The site on small ribosomal subunit protein bS6 from Acidithrix posed a problem of mixed chemistry: acidic and basic side chains lay among hydrophobic ones across its strands and helices, so an antibody Fv had to cover nonpolar surface while accommodating charges of both signs. All structures were modeled, and the effects on binding are estimates that await experimental testing.

Target sequence: MEPLGNQGPEEEYILLRPYELMVILDSRLNDSDSDGIITRVLDLLRKDGNVGRIDRWGRRKLAYEINKVSEGNYSIIEFASTPATVTEISRILSISDGVLRHKIIRLPERIAGRVLAKEALAQE

Starting Fv: VH: EVKLEESGGGLVQPGGSMKLSCVASGIDFEDYYMSWVRQSPEKGLEWVAEIMPPRFDSATHYAASVKGRFTISRDDSKSSVYLQMNNLRPEDTGIYYCTTDARFFPGTDYWGQGTSLTVSS VL: DIVLTQSPASLAVSLGQRATISCRASESVEISGYSQVNWFQQRPGQPPKLLIYAASNLASGVPARFSGSGSGTDFSLNIHPMEEDDTAMYFCQQALYMPRTFGGGTKLEIK

Predicted complex (target, then binder):
């Protein structure tokens, strides 16, 4: 729901929305490079969002080949952020060597609950 | 109100098979990761398996102790998750909980009441 | 698999005092400052109930006398002041790396 009153003093805080990122990393990356990619995403979220679940699934068979690779390392990050931050995360992952695929979906607000709304307000 | 209800447990001989079911209500089931966690006096709490939502191809992951013997699956039209357990061993004895991990806790980590499995001669 | 070692295995604490339960991971369960360690309370005959998530965040509806702290490999659950209803088993869990693993549990009693 967009706030009435257009551009009120809390415009930025009401735009936090819940998302889920799945990222598939090349399984040939060493742990440092793999963690580095995830850390870049988390650093962006630390400034302007909330991080929920972080799952490192490890090596898994892909449903189909990506760049002639049939396995990858899955990571899942649940987060809340502004649409601008989502765009920046997607941009970074799209140009990062070692990222085979990523997928960001927007989650229903009720899954995120009132914690996201409280933290957005607390940032005033 | 979110509710997870397990069924299908019981007594089974070593080497036998059993299928557990869990029906969820109060959530959009297809959005949720679903897991099985078991508990015994000897080993405490053990995560057993997890299945991702269909949007991630319902990918699965298993504990090493059950891999190759257990299969987790989901039927989103029935809001149900299943655990097919084959070649059962006495060490599989315990209470099996259907769970969904918190996505944006707090309060989104739901557990059923559990169903008891006993693997004994 | 990441092994979580809880200590003590059993603890008796007087009403109103502080109870501290430790959880040590065999490997770091932290990435970029995010520690994915959860704490659960289990009363007899009940399933576990989430108390603390991501090392230090209080789950919905959990009293403020519960708190979590720690990073990397070392984590603690604190209960202060101890109340009668806090008699239960307590478990830590790491949820950063699959498979998720639990600590062996700590039995907490009054007195």
């Amino acid at each position: 729901m967009e706030p009435l009153g257009n551009q009120g003093p809390e415009e930025e805080y009401i735009l936090l929305r819940p998302y889920e990122l799945m990222v598939i990393l090349d399984s040939r990356l060493n742990d440092s490079d793999s963690d580095g990619i995830i850390t870049r995403v988390l650093d962006l979220l630390r400034k302007d969002g909330n991080v929920g679940r972080i799952d490192r699934w490890g090596r898994r068979k892909l449903a189909y080949e990506i760049n002639k690779v049939s396995e990858g390392n899955y990571s899942i990050i649940e987060f809340a952020s502004t649409p601008a931050t989502v765009t920046e995360i997607s941009r970074i992952l799209s140009i990062s060597d070692g990222v085979l695929r990523h997928k960001i979906i927007r989650l229903p607000e009720r899954i995120a609950g009132r914690v996201l709304a409280k933290e957005a307000l607390a940032q005033e | 109100e979110v509710k997870l209800e397990e069924s299908g447990g019981g007594l089974v001989q070593p080497g036998g098979s059993m299928k557990l079911s869990c029906v969820a209500s109060g959530i959009d089931f297809e959005d949720y990761y679903m897991s099985w966690v078991r508990q015994s006096p000897e080993k405490g709490l053990e995560w057993v398996a997890e299945i991702m939502p269909p949007r991630f191809d319902s990918a699965t992951h298993y504990a090493a102790s059950v891999k190759g013997r257990f299969t987790i699956s989901r039927d989103d039209s029935k809001s149900s998750v299943y655990l097919q357990m084959n070649n059962l061993r006495p060490e599989d004895t315990g209470i099996y909980y259907c769970t969904t991990d918190a996505r944006f806790f707090p309060g989104t980590d739901y557990w059923g009441q559990g169903t008891s499995l006993t693997v004994s001669s | 698999d990441i092994v979580l070692t809880q200590s003590p295995a059993s603890l008796a604490v007087s009403l109103g005092q502080r109870a501290t339960i430790s959880c040590r991971a065999s490997e770091s369960v932290e990435i970029s400052g995010y520690s994915q360690v959860n704490w659960f309370q289990q009363r007899p005959g009940q399933p576990p109930k989430l108390l603390i998530y991501a090392a230090s965040n209080l789950a919905s509806g959990v009293p403020a006398r519960f708190s979590g702290s720690g990073s990397g490999t070392d984590f603690s659950l604190n209960i202060h002041p101890m109340e009668e209803d806090d008699t239960a088993m307590y478990f830590c869990q790491q949820a950063l790396y699959m498979p998720r693993t639990f600590g062996g549990g700590t039995k907490l009693e009054i007195k």

Binder residues carry the prefix H: (heavy) or L: (light), and unprefixed residues belong to the target. Numbering is sequential along each chain and follows no antibody scheme. The starting Fv was the first working design.

## Round 1

H:Y32S was annotated as affinity-neutral in the prediction. Neither the tyrosine nor the serine held a steady target contact from this CDR-H1 position, so removing the ring apparently cost little. The mutation was not kept.

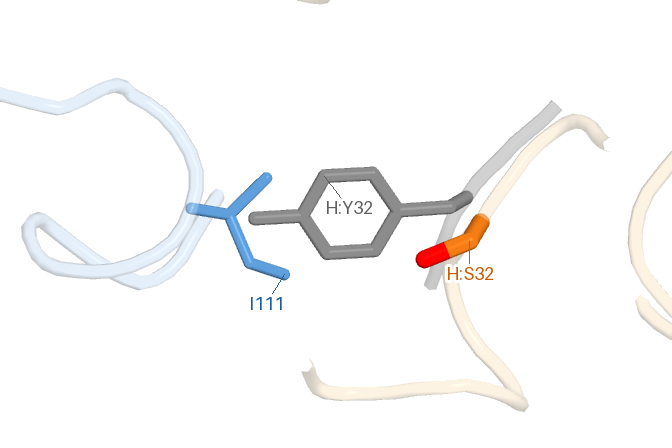
H:Y32S near Ile111, with the old side chain gray, the new one orange and target residues blue. In every panel, a dashed line is a polar contact in that particular model; a bond that most other predictions lack is treated as absent in the text.

## Round 2

Should L:I31L be adopted, the model indicated, the target would be held about equally tightly. In CDR-L1, the leucine preserved the isoleucine's contacts with helix residues Asp35, Ile38 and Leu42 but lost Ile54. Either aliphatic shape seemed to suit this largely nonpolar patch, and L:Ile31 stayed.

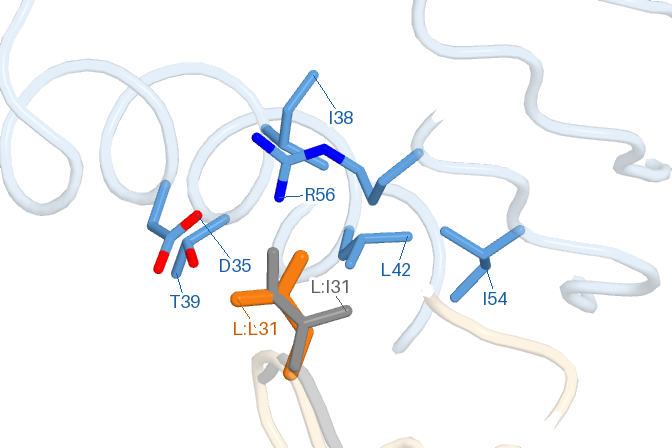
L:I31L with Asp35, Ile38, Leu42 and Ile54.

## Round 3

H:Y33F+L:I31N was a probable large impairment of binding and was discarded. H:Tyr33 in CDR-H1 had hydrogen-bonded to Glu20 and rested against Trp57, whereas phenylalanine, lacking the hydroxyl, met only Ile76. The polar L:Asn31 retained just Leu42 from the isoleucine's patch. Either loss could have been responsible.

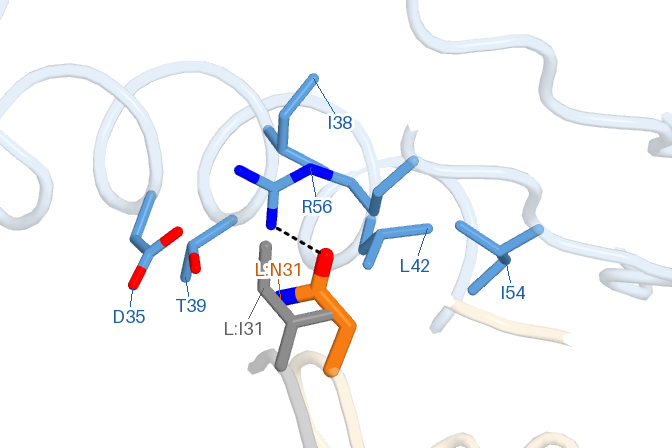
L:I31N with Asp35, Ile38, Leu42 and Ile54.

## Round 4

The call for L:S32F was that predicted binding fell sharply. The CDR-L1 serine had nestled against Thr39 and Leu42 and hydrogen-bonded to Asp43 and Arg46. With phenylalanine, the complex could not be modeled reliably. A bulky ring unable to form those bonds may have fitted this helix face poorly, and the serine stayed.

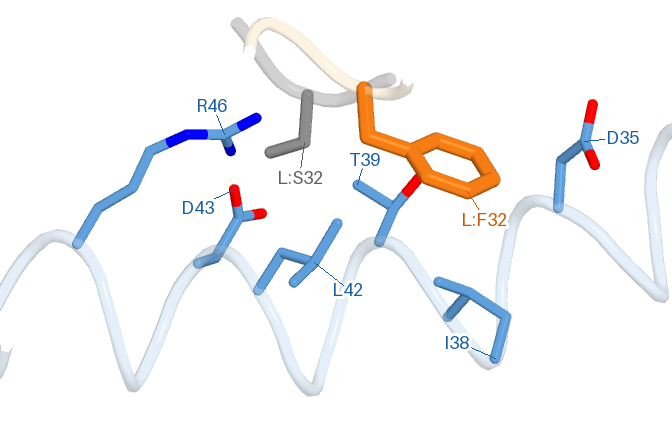
L:S32F with Thr39, Leu42, Asp43 and Arg46.

## Round 5

H:T108W+L:L96E, applied to this binder, yielded a predicted looser binder and was dropped. Neither CDR-H3 residue at H:108 engaged the target steadily. In CDR-L3, L:Glu96 kept the main-chain hydrogen bond to Arg56 but lost the leucine's packing against Ile54 and Arg56, with no salt bridge in return. The H:Arg103 salt bridge to Glu78 also disappeared. Neither mutation could be singled out.

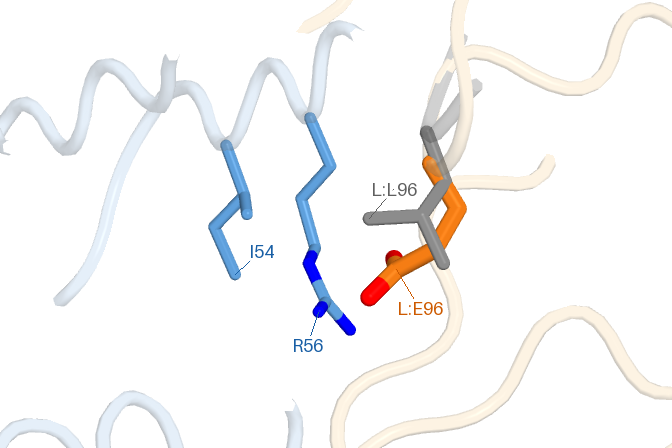
L:L96E with Ile54 and Arg56.

## Round 6

L:L96V was annotated as likely affinity-reducing. Valine also kept the main-chain bond while losing the side-chain contacts with Ile54 and Arg56, and L:Ile31 lost Asp35. In this background the leucine's longer reach appeared useful, and it was retained.

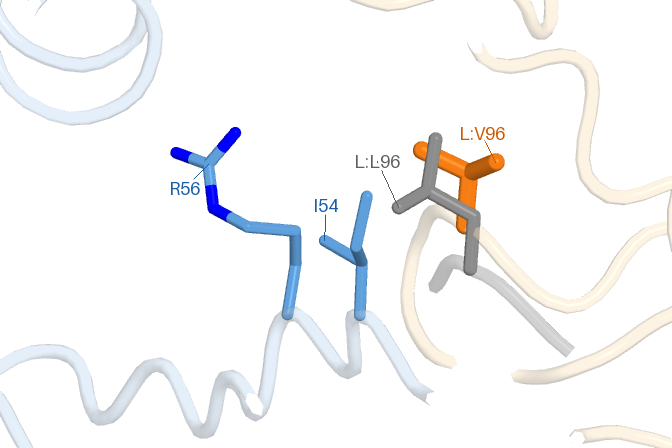
L:L96V with Ile54 and Arg56.

## Round 7

With L:S32L+L:Y34R, the target was expected to be held more weakly. L:Leu32 touched Leu42 and Arg46 but made none of the serine's hydrogen bonds. L:Tyr34, also in CDR-L1, had covered Leu42, Arg46, Val51 and Ile54, whereas arginine merely grazed Val51, and the binder shifted. Lost polar bonds and lost aromatic packing were both plausible causes. The pair was rejected.

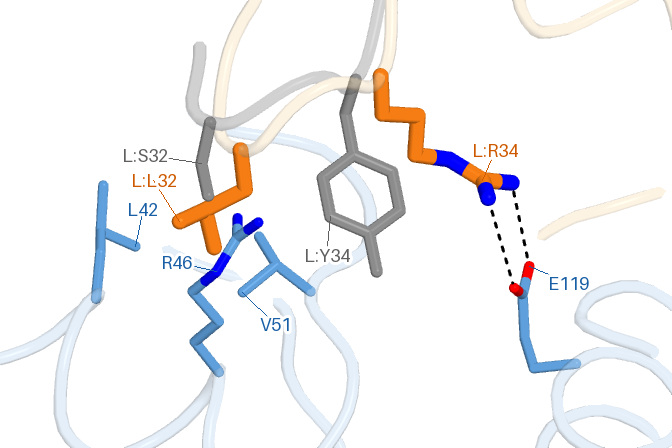
L:S32L+L:Y34R with Leu42, Arg46, Val51 and Glu119, the old binder superposed on the new pose.

## Round 8

H:T108K was a probable improvement in binding and entered the working design. Like the threonine, the lysine had no steady target contact, so direct interactions did not explain the gain. Nearby, H:Phe104 left Pro18, Glu78 and Phe79, while H:Phe105 gained Glu78, Phe79 and Ala80, suggesting an indirect effect on how CDR-H3 sat.

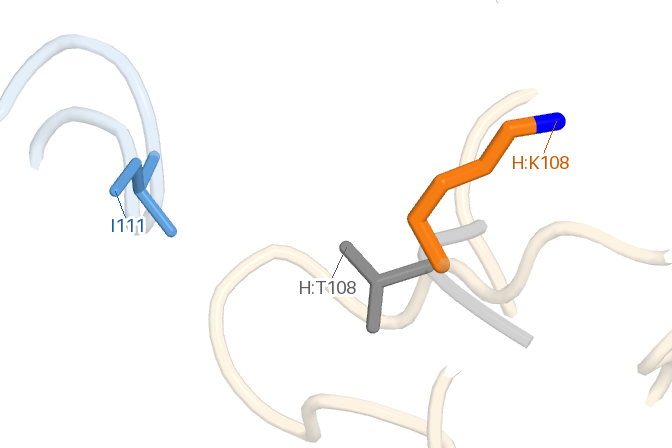
H:T108K near Ile111.

## Round 9

For H:D101Y+L:M98F, the computed call was that binding stayed flat. H:Tyr101 in CDR-H3 replaced the aspartate's salt bridge to Arg53 with packing against the same residue. L:Phe98 in CDR-L3 lay against Trp57, as methionine had. Both partners thus remained engaged, perhaps explaining the tolerance. Neither mutation was kept.

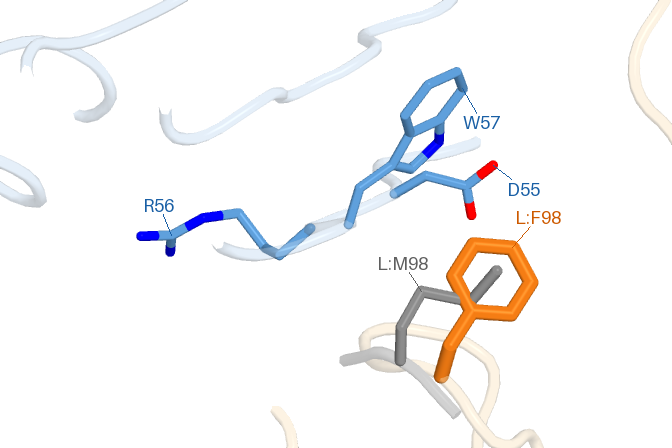
L:M98F with Asp55, Arg56 and Trp57.

## Round 10

Applying H:R55Y+H:P106S yielded a predicted tighter binder, which became the working design. In CDR-H2, H:Tyr55 exchanged the arginine's salt bridge to Glu20 for a hydrogen bond, kept the backbone bond to Lys103, and extended its packing from Ile105 to Leu107. In CDR-H3, proline had leaned against Ala112; serine, which has the backbone NH that proline lacks, formed a main-chain hydrogen bond with that residue. Either change might have contributed.

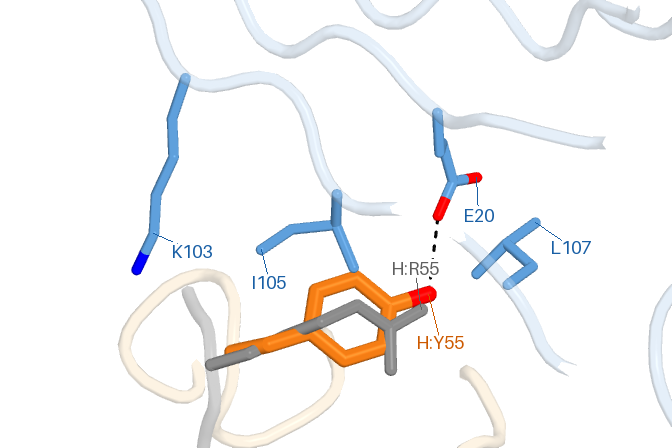
H:R55Y with Glu20, Lys103, Ile105 and Leu107.

## Round 11

The predicted annotation for H:F104N+H:F105S was affinity-neutral. H:Phe104 had contacted Gly52 and Arg53 and made a backbone bond to Glu78, while H:Phe105 had spanned Asn50 to Gly52, Glu78 to Ala80, and Val115. The small polar replacements only brushed Ile111, Gly113 and Arg114. H:Arg103 gained Arg53 and L:Tyr53 gained Arg114, but the contacts did not readily explain why so much packing was dispensable. Both phenylalanines stayed.

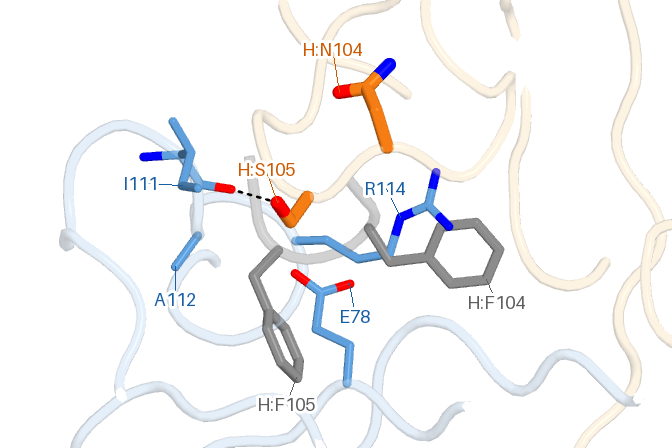
H:F104N+H:F105S with Glu78, Ile111, Ala112 and Arg114, the old binder superposed on the new pose.

## Round 12

Were H:F105L+H:S106I adopted, the modeled hold on the target would be about as tight. Leucine covered much of the ring's footprint, added Pro18 and Ala112, and made a backbone bond to Glu78. H:Ile106 traded the main-chain bond to Ala112 for side-chain contact. This part of CDR-H3 seemed permissive, and the working design was unchanged.

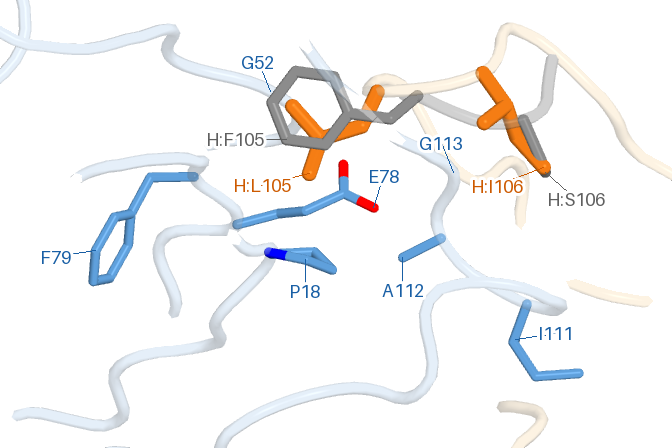
H:F105L+H:S106I with Pro18, Gly52, Glu78, Phe79 and Ala112.

## Round 13

H:Y55R+L:Y34F was a probable impairment of binding and was set aside. H:Arg55 restored the Glu20 salt bridge but gave up Leu107, while L:Phe34 preserved the tyrosine's packing partners. Together with round 10, this pointed toward tyrosine at H:55, although a cost from removing the L:Tyr34 hydroxyl could not be excluded.

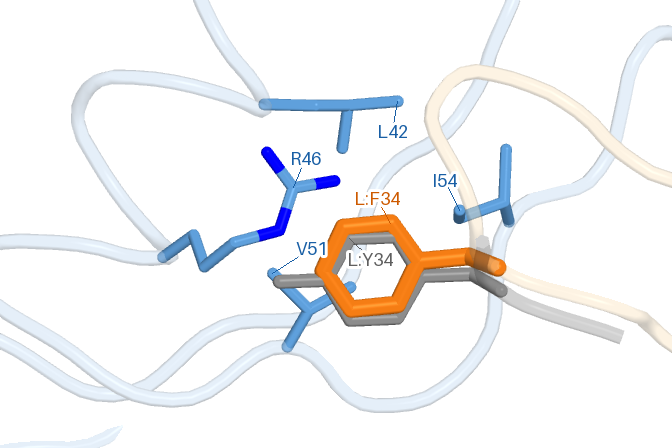
L:Y34F with Leu42, Arg46, Val51 and Ile54.

## Round 14

The call for H:Y33R+L:A95N was that predicted binding rose, and both were carried forward. H:Tyr33 had by then been hydrogen-bonding to Glu20 and Arg53. Arginine instead formed salt bridges with Glu20 and Asp55, which may have outweighed its closeness to the like-charged Arg53. In CDR-L3, L:Ala95 had scarcely reached Ile54 and Asp55, whereas asparagine settled against Arg53. Framework residue H:His61 also gained a hydrogen bond to Arg60. The contributions were not separated.

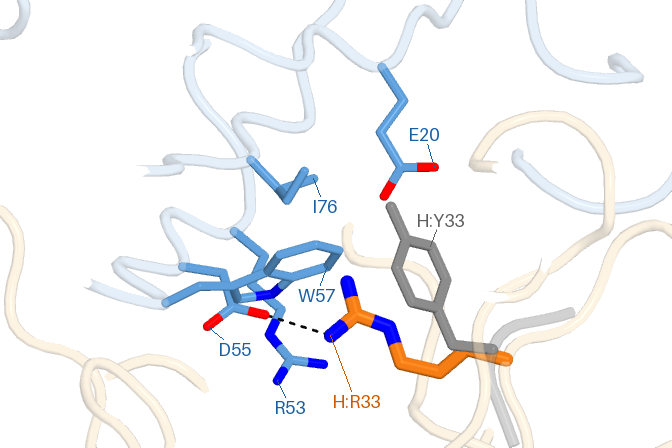
H:Y33R with Glu20, Arg53, Asp55 and Trp57.

## Round 15

L:S32Q+L:L96D gave a binder predicted to be roughly equivalent to the working design and was not kept. Glutamine preserved the serine's hydrogen bond to Thr39 and backbone bond to Arg46 and added contact with Leu42, suggesting that a longer residue could fit if polar and flexible. L:Asp96 lost the leucine's packing but kept the main-chain bond to Arg56. Unlike in rounds 5 and 6, no net penalty followed, possibly because of the glutamine, the changed background or a regained H:Arg103 salt bridge to Glu78.

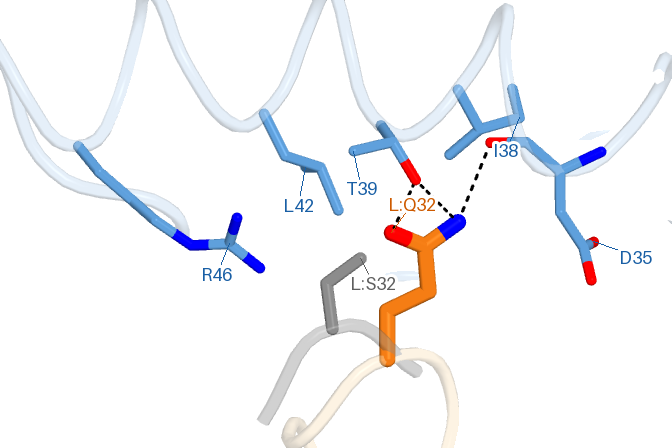
L:S32Q with Thr39, Leu42 and Arg46.

## Final design and site preferences

The best design was that of round 14, carrying H:Y33R+H:R55Y+H:P106S+H:T108K+L:A95N. It was predicted to bind far better than the starting Fv, with a confidently modeled interface.

Final Fv: VH: EVKLEESGGGLVQPGGSMKLSCVASGIDFEDYRMSWVRQSPEKGLEWVAEIMPPYFDSATHYAASVKGRFTISRDDSKSSVYLQMNNLRPEDTGIYYCTTDARFFSGKDYWGQGTSLTVSS VL: DIVLTQSPASLAVSLGQRATISCRASESVEISGYSQVNWFQQRPGQPPKLLIYAASNLASGVPARFSGSGSGTDFSLNIHPMEEDDTAMYFCQQNLYMPRTFGGGTKLEIK

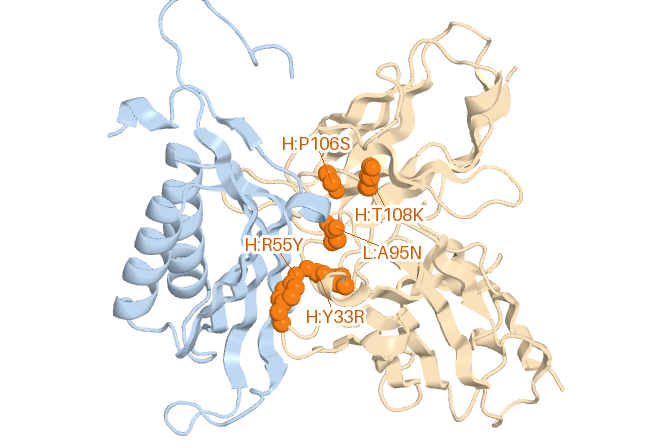
The final complex, with the target pale blue, the binder pale orange and side chains that differ from the start as orange spheres.

Around Glu20, the predictions favored arginine at H:33, which also reached Asp55, and tyrosine at H:55, which combined a hydrogen bond with coverage of Ile105 and Leu107. Both arrived in pairs, with L:Asn95 and H:Ser106 respectively. Lysine at H:108 was the only mutation favored on its own, apparently acting indirectly. Salt bridges from H:Asp28 to Arg110, H:Arg103 to Glu20 and L:Arg100 to Asp55 supported the modeled interface but were never varied.

On the light chain, the predictions favored an aliphatic residue at L:31 against Ile38, a polar hydrogen-bonding residue at L:32 beside Thr39, and an aromatic ring at L:34 over Leu42, Val51 and Ile54. Leucine was the safest choice at L:96, though not indispensable. H:104 to H:106 tolerated varied side chains despite their extensive contacts.

The predictions argued against bulky hydrophobes at L:32 and valine at L:96. From paired mutations only, they also discouraged asparagine at L:31, arginine at L:34, and a side chain at H:33 unable to bond with Glu20.